# Reading a Cas2 Interface Through Its Tryptophans, One Replacement at a Time

Trp30 is the residue to look at first. It sits on a strand of the target, the CRISPR-associated protein Cas2 from Bacteroidota, between Asn29 and Trp31, with Trp85 close by on a helix. Such a surface offers broad aromatic faces, but also polar groups and an exposed backbone edge. Around it lie acidic residues (Asp16, Asp18, Glu81, Glu82, Asp84) and the basic Lys25.

The binder is an antibody Fv, with a heavy chain (HC) and a light chain (LC), each numbered sequentially. Every structure and every outcome below is computed; nothing has been measured in the laboratory.

Target sequence: MTIYTISYDLSNPGRDYDSLSNAIKSYGNWWHQSGSVWIIASINTNSASIRDYLKQFIDSNDKLFVAKLHGEWAGYGFTKEEYDWMKSKKW

Starting binder: VH: QVQLVESGGGLVKPGGSLRLSCAASGFTFSDAYMSWVRQAPGKGLEWVGRIKNKANGGTTDYAAPVKGRFTFSRDDSKNTLYLQMSSLKTEDTALYYCTTKEEGKSDLEKDTEYWGQGTLVTVSS VL: DIQMTQSPSSLSASVGDRVTITCRASQSIYKLVNWYQQKPGKAPKFLIYAASLLAGGVPSRFRGSGSGTDFTLTISSLQPEDFATYYCQQTVRVPRTFGQGTKVEIK

Structure prediction before any mutation:
């Protein structure tokens, strides 16, 4: 299982955020870490495929970034449940 | 505990107007997107529309059969969603539900939807 | 608008049966489908979102699957409380159209 961070900057007022969030959730293992940052765990995919899929739910003026994480991470200020989500992932 | 209570339904003649209310409690109403879904007697569910929270523009989307005749609004200070209906047709006869979604923080905190019990609108001459 | 077509329109089954309901979209909706259960006189109950994720409080005998245009809801062992009408809904774009429903009746 491979872990990805997804971040975006949605600049167009009135855009359909529900569709984007639903598309991210469809990967099955997700953590909405902050307002515009998600972490997902998935198999048989890569950062480019995730970007190409999700960009269909944003406008051309929006920004979208997807990166693979390589196992080392640190956080501050999250809840126990949020840390447990991340700790439960097998790298 | 989340509660949604619709009111304002009744009997109205074609061409008439009616205002429905959805009183909400048990969640942060000002953050929520709210929807109306209707169900004609003995028929299936039909999506009517959605109003976004004010942070995302407070904009509305409507299904084609109601566009131009129905108007959603919200009063965040009263935790209340409104549906103003005008130019009513017999096809608008239905039980009207208000709904909202509560998102989990991760896939371990399952998403939930809350639905009211509905308010009946009958459009008949 | 995206049309959602369910099949069958109705079915009869016994307690303990495996039940499969299908939903077809008129164009690709990726995995953006919800499923709902509705009993007579009651509001719909949210069952499944994103094709396969169980909503809160939903028993594990319910399973959703599919991608693209073809989706299924499976009940692995039908219970007395599962006799109801089931609806799919696409969530890829507004209007968030529903299927016409599938009624599951006791045999």

At the start, the third heavy-chain loop (HC 101 to 111) runs along the tryptophan strand, while the light chain covers the helices bearing Asn22 and Phe57. Each candidate below is compared with the running best, which changes only when a candidate is predicted to bind better.

## The Trp30 strand and the Asn22 helix

If we introduce HC Asp107→Ser, what we will see is tighter predicted binding. Asp107 lies against Asn29 and Trp30, its side chain hydrogen-bonding to the Trp30 backbone and to Trp85. Ser107 keeps all of this and adds a hydrogen bond to Asn29. Elsewhere, HC Lys101 loses its hydrogen bond to Asn22 and HC Lys105 its salt bridge with Glu82. A plausible inference is that a small, neutral, polar side chain suits this spot better than a charged one. Ser107 joins the running best.

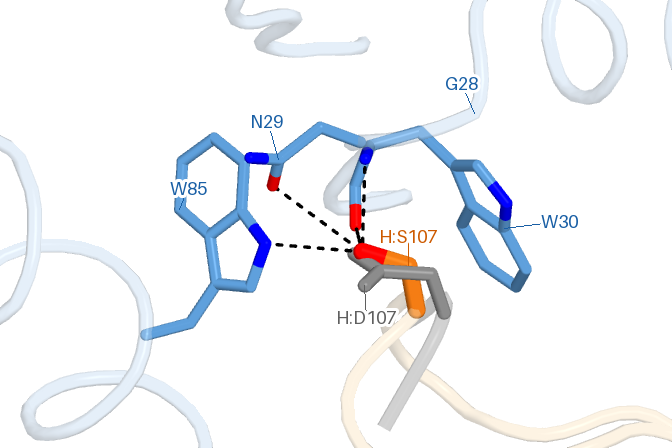
HC Asp107→Ser beside target residues Gly28, Asn29, Trp30 and Trp85, with the old side chain in gray, the new one in orange and the target in blue. These views use one predicted model apiece and draw its polar contacts as dashes; a bond that most other predictions lack is treated as absent in the text.

LC Leu32→Asn in the binder, when compared with the running best, produces looser predicted binding. Leu32 nestles against Asn22, Ala23 and Phe57 of the target. Asn32 gains a hydrogen bond to Asn22 and touches Ser19, but gives up Ala23 and Phe57. The likely reason is polarity: Asn is a poorer partner than Leu for a greasy surface like Phe57. Leu32 stays.

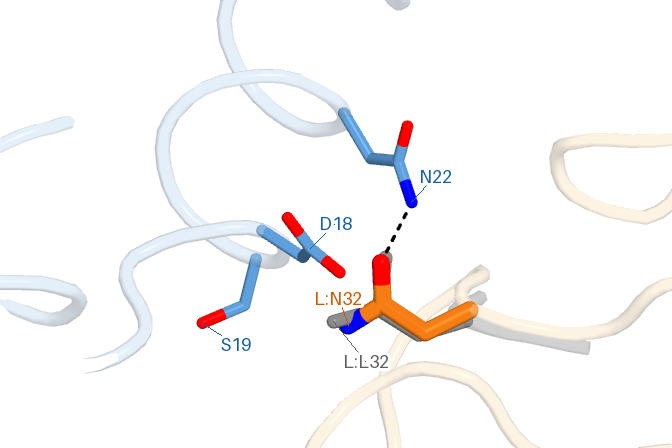
LC Leu32→Asn near target residues Asp18, Ser19 and Asn22, with the old binder laid onto the new pose.

If HC Lys52→Arg + HC Ser107→Trp is made, binding to the target is likely to be much poorer. Arg52 looks good on paper: it hydrogen-bonds to the backbone of Gly14 and Arg15 and adds a salt bridge with Asp16. Trp107 still touches Asn29 and Trp30 and keeps the backbone pairing with Trp30, yet its side chain loses the hydrogen bonds that Ser107 made to Asn29, Trp85 and the Trp30 backbone. That loss may be what hurts, though the pair cannot separate the two replacements. Both are dropped.

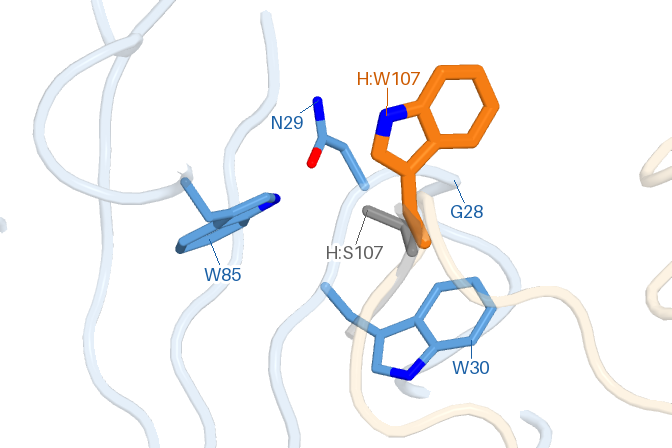
HC Ser107→Trp beside target residues Gly28, Asn29, Trp30 and Trp85.

## The Pro13 loop and the His32 strand

The HC Asn56→Met variant shows unchanged predicted binding to the target. Asn56 only grazes Pro13, and Met56 grazes Pro13 and Tyr17. With so little contact before or after, there is not much for the side chain to change. The running best keeps Asn56.

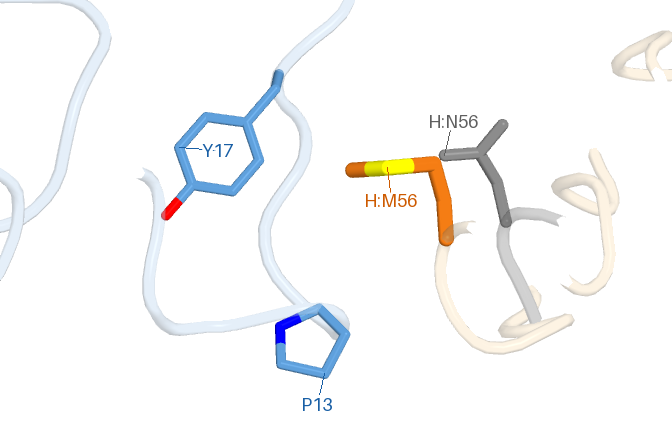
HC Asn56→Met near target residues Pro13 and Tyr17.

The way I see it, HC Lys105→Tyr is a predicted loss for binding. Lys105 pairs backbone to backbone with His32, sends its side chain to the His32 backbone and lies against Glu82. Tyr105 keeps the pairing and the Glu82 contact but not the side-chain hydrogen bond. It also lacks the positive charge that should suit acidic Glu82, a likely part of the cost. Lys105 stays.

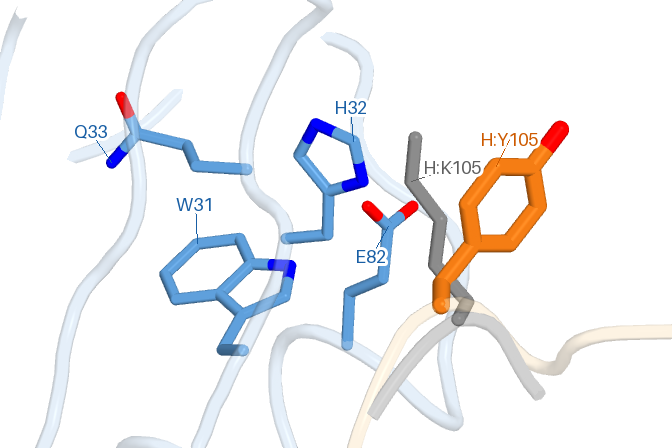
HC Lys105→Tyr near target residues Trp31, His32, Gln33 and Glu82.

The verdict on HC Asn56→Thr is unchanged predicted binding. Thr56 brushes Pro13 and Gly14, hardly more than Asn56 does. LC Thr91 picks up a hydrogen bond to Asn22 in this model, without visible benefit. As with Met, a side chain this loosely engaged seems to matter little, and Asn56 remains.

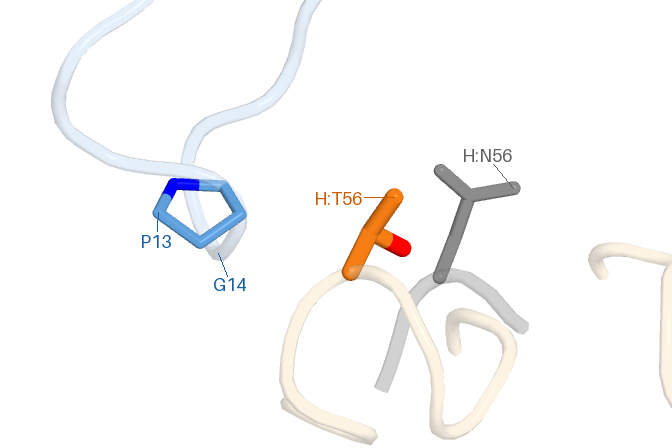
HC Asn56→Thr near target residues Pro13 and Gly14.

If we introduce HC Gly104→Leu + HC Ser106→Ala, what we will see is looser predicted binding. Leu104 touches Trp30 as lightly as Gly104 did, and Ala106 rests on Trp31 and Trp85 just as Ser106 did. The one listed loss is next door, where Ser107 no longer hydrogen-bonds to Asn29. That may contribute, but the contacts explain little here and the two replacements are not separated. Neither is kept.

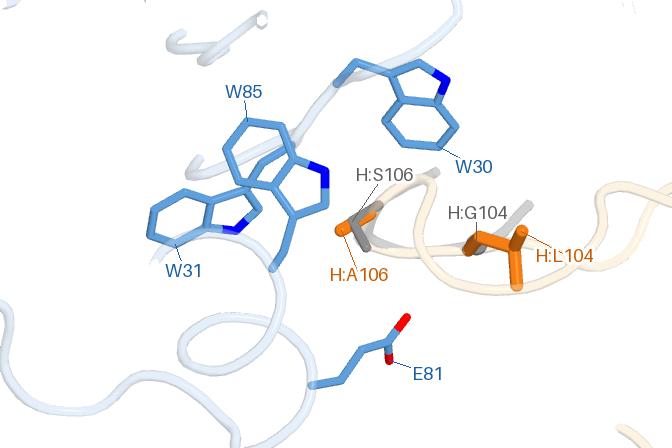
HC Gly104→Leu and HC Ser106→Ala near target residues Trp30, Trp31, Glu81 and Trp85.

## The Arg15 loop, the Trp30 strand and the Phe57 helix

HC Lys52→Gln + HC Glu102→Lys in the binder, when compared with the running best, produces tighter predicted binding. Lys52 hydrogen-bonds to the Arg15 backbone; Gln52 gives that up for light contact with Arg15, Tyr17 and Asp18. Residue 102 has no steady target contact in either form. Nearby, HC Asn56 now rests on Tyr17 and HC Thr59 on Gly14, while HC Arg50 loses its salt bridge with Asp18. The contacts do not settle why this helps; easing the repulsion between Lys52 and Arg15 is one possibility. Both replacements are carried forward together.

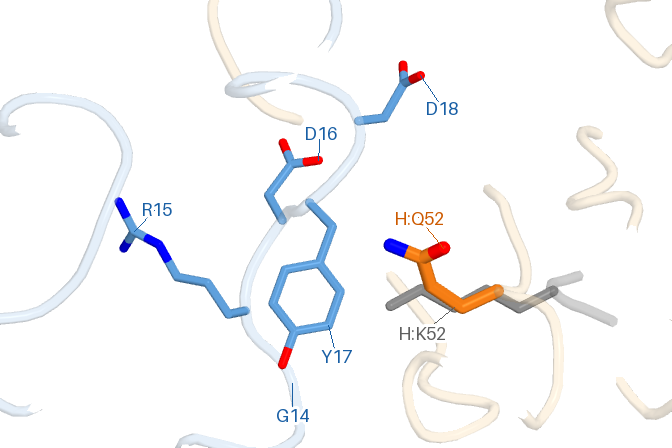
HC Lys52→Gln near target residues Gly14, Arg15, Asp16, Tyr17 and Asp18.

If HC Ser107→Glu + LC Tyr30→Phe is made, binding to the target is likely to be poorer. Glu107 gains a salt bridge with Lys89 and keeps its hydrogen bonds to Trp85 and the Trp30 backbone, but loses the one to Asn29. Phe30 still covers Tyr53 and Phe57; without Tyr's hydroxyl, it cannot replace the lost hydrogen bond to Gln56. HC Leu108 also loses contact with Glu81 and Asp84, and HC Ser106 its hydrogen bond to Glu81. Which replacement costs more is unknown, and both are set aside.

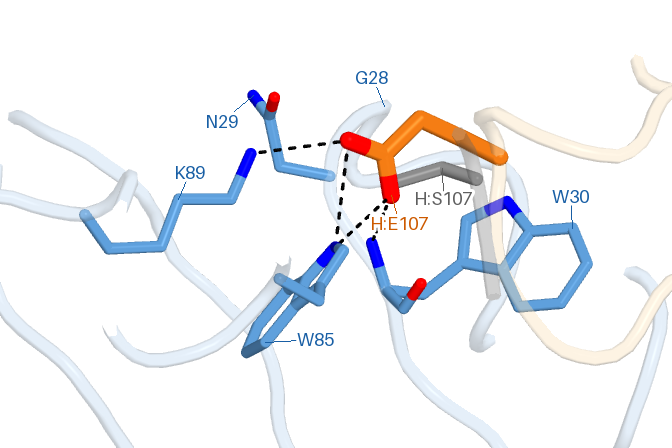
HC Ser107→Glu near target residues Gly28, Asn29, Trp30, Trp85 and Lys89.

The LC Val92→Lys + LC Arg93→Ser variant shows unchanged predicted binding to the target. Lys92 loses Val92's contact with Phe57, but the hydrogen bond from the residue's own backbone to Ser19 survives. Residue 93 only skims Asp16 and Ser19, as Arg or as Ser. The surviving backbone bond may help explain the tolerance. The running best keeps Val92 and Arg93.

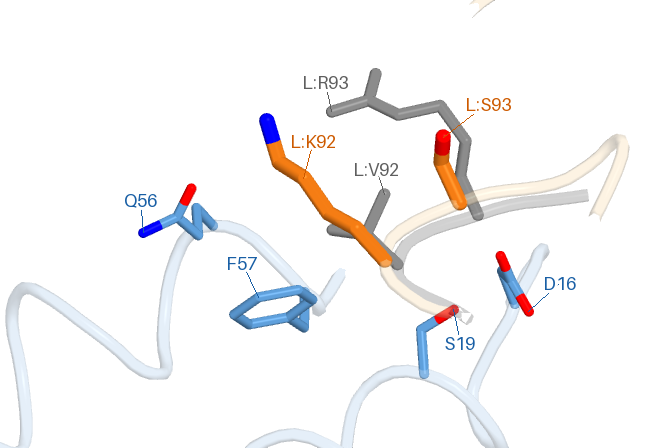
LC Val92→Lys and LC Arg93→Ser near target residues Asp16, Ser19, Gln56 and Phe57.

## The Lys25 helix and the Trp30 strand

The way I see it, HC Thr59→Ile + LC Ala50→Trp is a large predicted loss for binding. Ile59 stays on Gly14 as Thr59 did. Trp50 reaches further than Ala50, touching Asn22 and Lys25 as well as Ser26. Meanwhile HC Tyr33 leaves Asp18 and HC Asn56 leaves Tyr17, although HC Arg50 regains its salt bridge with Asp18. The bulk of Trp may push neighboring contacts out of place, but the pair leaves that unproven. Thr59 and Ala50 remain.

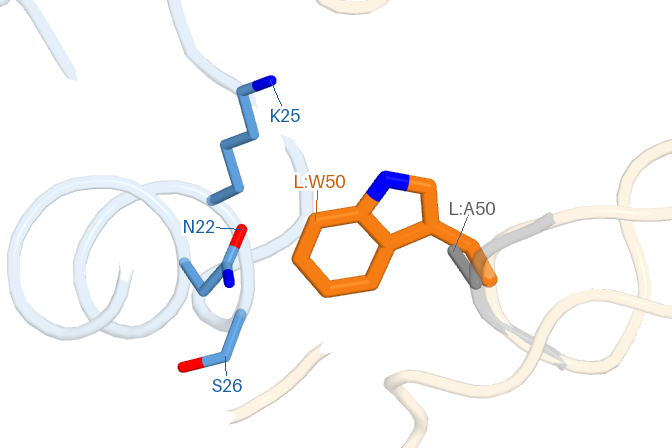
LC Ala50→Trp near target residues Asn22, Lys25 and Ser26, with the old binder laid onto the new pose.

The verdict on HC Ser107→Tyr is strongly reduced predicted binding. Tyr107 touches more of the target, adding Gly28 and Trp85 to Asn29 and Trp30, and it keeps the backbone pairing with Trp30. What disappears is every side-chain hydrogen bond Ser107 made: to Asn29, to Trp85 and to the Trp30 backbone. Here the replacement stands alone, so the inference is firmer: a large aromatic side chain does not pay for those lost bonds. Ser107 stays.

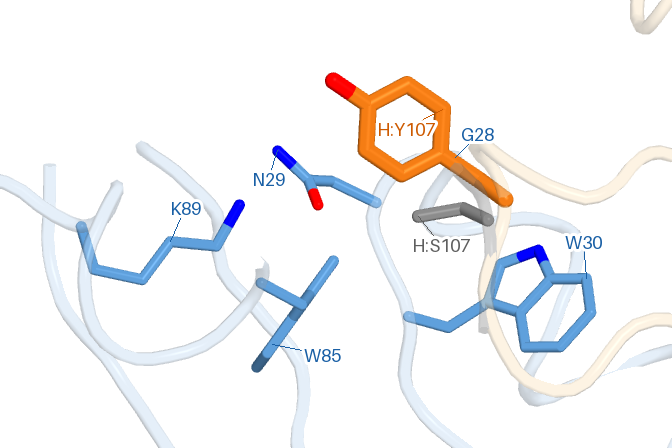
HC Ser107→Tyr near target residues Gly28, Asn29, Trp30, Trp85 and Lys89.

## The Glu81 helix and its neighbors

If we introduce HC Ser106→Thr + HC Glu109→Arg, what we will see is tighter predicted binding. Ser106 touches Trp31 and Trp85 and hydrogen-bonds to Glu81. Thr106 keeps these, extends over Glu81 and Glu82, and adds a hydrogen bond from its own backbone to Glu81. Glu109 sits near Glu81 with like charge; Arg109 turns that into a salt bridge. Reversing the charge is a natural explanation, though Thr106 may share the credit. Both join the running best.

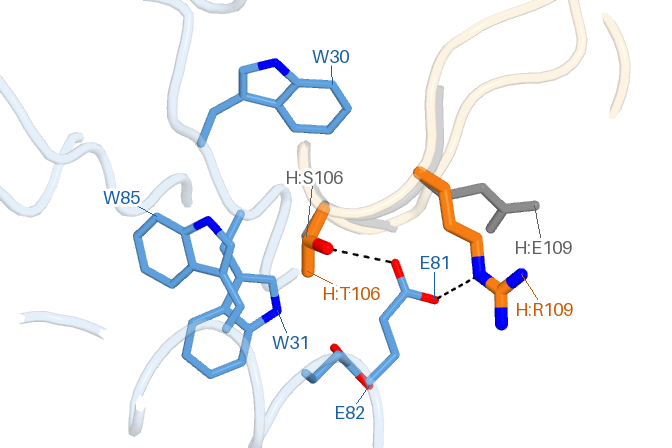
HC Ser106→Thr and HC Glu109→Arg near target residues Trp30, Trp31, Glu81, Glu82 and Trp85.

LC Ala50→Ile + LC Thr91→Arg in the binder, when compared with the running best, produces equivalent predicted binding. Ile50 adds contact with Lys25 to Ala50's contact with Ser26. Arg91 gains a salt bridge with Asp18, while its backbone hydrogen bond moves from Asn22 to Ser19. HC Lys101 loses its hydrogen bond to Asn22, and HC Glu103 its contact with Lys25. Gains and losses may simply offset. The running best is unchanged.

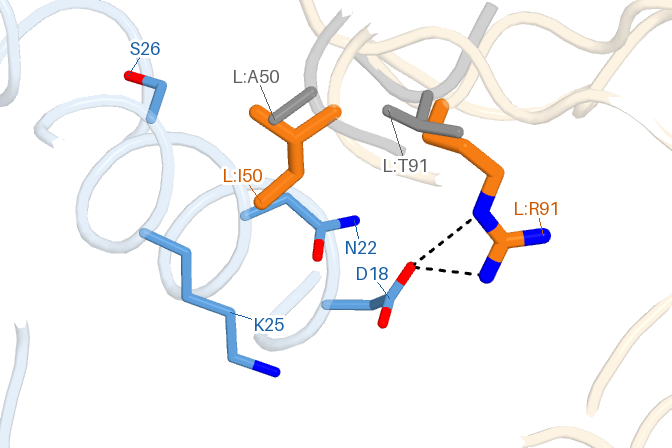
LC Ala50→Ile and LC Thr91→Arg near target residues Asp18, Asn22, Lys25 and Ser26.

If HC Thr106→Ser + HC Ser107→Asp is made, binding to the target is likely to be poorer. Ser106 keeps Trp31 and Trp85 but loses both hydrogen bonds to Glu81 and the contacts with Glu81 and Glu82. Asp107 again lacks the hydrogen bond to Asn29, and HC Leu108 leaves Asp84. Ser is smaller than Thr, which fits the reduced coverage, but the shares of the two replacements remain unknown. Thr106 and Ser107 stay.

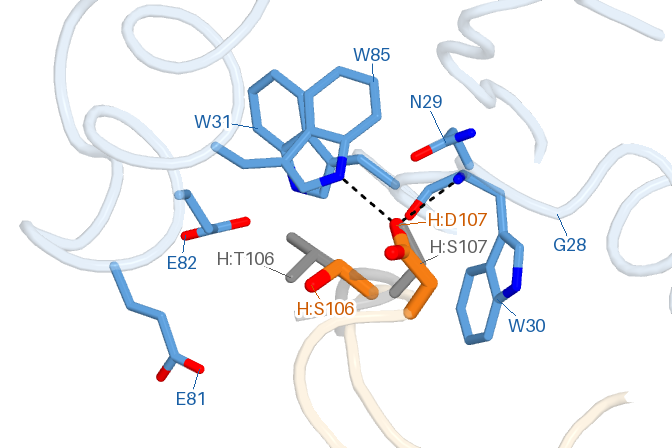
HC Thr106→Ser and HC Ser107→Asp near target residues Gly28, Asn29, Trp30, Trp31, Glu81, Glu82 and Trp85.

## The Asp18 corner

The HC Tyr33→Arg + HC Lys101→Val variant shows unchanged predicted binding to the target. Arg33 keeps Tyr33's contact with Asp18 and adds a salt bridge. Val101 gives up the hydrogen bond to Asn22, but also removes a positive charge close to Lys25. These effects may cancel, and Tyr33 and Lys101 are retained.

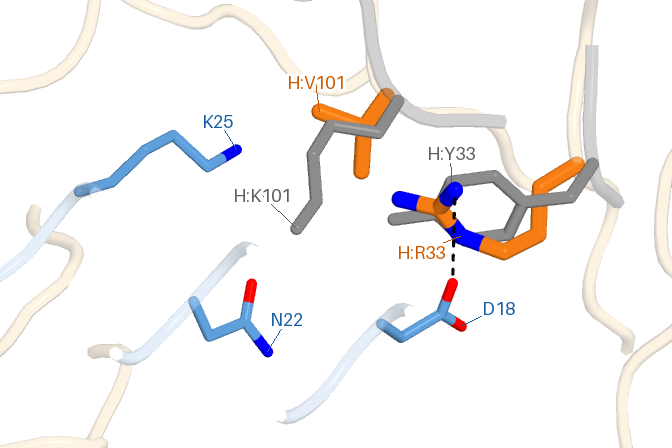
HC Tyr33→Arg and HC Lys101→Val near target residues Asp18, Asn22 and Lys25.

The way I see it, HC Arg50→Asn + LC Arg93→Ser is a predicted non-event for binding. In the running best, Arg50 only grazes Arg15 and Asp16, and Asn50 has no steady contact at all. Ser93 keeps a light touch on Ser19 and loses the one on Asp16. Side chains this marginal seem to have little to lose, and both Arg residues stay.

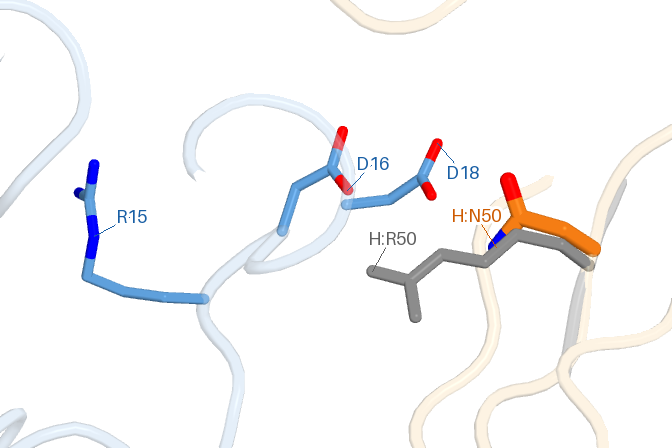
HC Arg50→Asn near target residues Arg15, Asp16 and Asp18.

## The assembled interface

The overall best carries five replacements from the start: HC Lys52→Gln, HC Glu102→Lys, HC Ser106→Thr, HC Asp107→Ser and HC Glu109→Arg. Its predicted binding is far better than that of the starting binder.

Best binder: VH: QVQLVESGGGLVKPGGSLRLSCAASGFTFSDAYMSWVRQAPGKGLEWVGRIQNKANGGTTDYAAPVKGRFTFSRDDSKNTLYLQMSSLKTEDTALYYCTTKKEGKTSLRKDTEYWGQGTLVTVSS VL: DIQMTQSPSSLSASVGDRVTITCRASQSIYKLVNWYQQKPGKAPKFLIYAASLLAGGVPSRFRGSGSGTDFTLTISSLQPEDFATYYCQQTVRVPRTFGQGTKVEIK

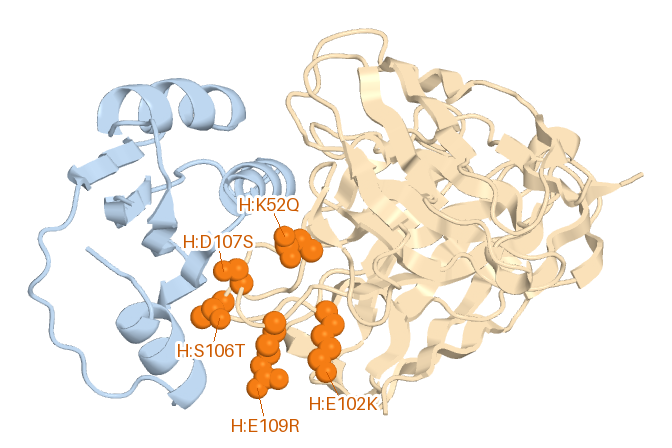
The whole final complex, with the target in pale blue, the binder in pale orange and the side chains that differ from the start as orange spheres.

## What this target wants from a binder

The predictions favor a third heavy-chain loop that pairs with the tryptophan strand and keeps its side chains modest and polar there. At HC 107, facing Asn29, Trp30 and Trp85, Ser is favored over Asp. Tyr is strongly disfavored on its own, and Trp and Glu both appear in losing pairs. Adding aromatic bulk beside tryptophans is therefore the tempting move to avoid.

At HC 105, a Lys that reaches the His32 backbone near Glu82 is favored over Tyr. Beside Glu81, the predictions favor Thr at HC 106 with a positively charged Arg at HC 109, though the two were only tested together. Gln at HC 52 is favored in company with Lys at HC 102, again without separate credit.

On the light chain, position 32 wants a greasy side chain such as Leu against Ala23 and Phe57. Position 50 appears to accept Ala or Ile over Ser26, while Trp is best avoided, with the caution that both alternatives were tested in pairs. HC 56 tolerates change, and LC 93 appears to as well, so effort is better spent where side chains truly engage the target.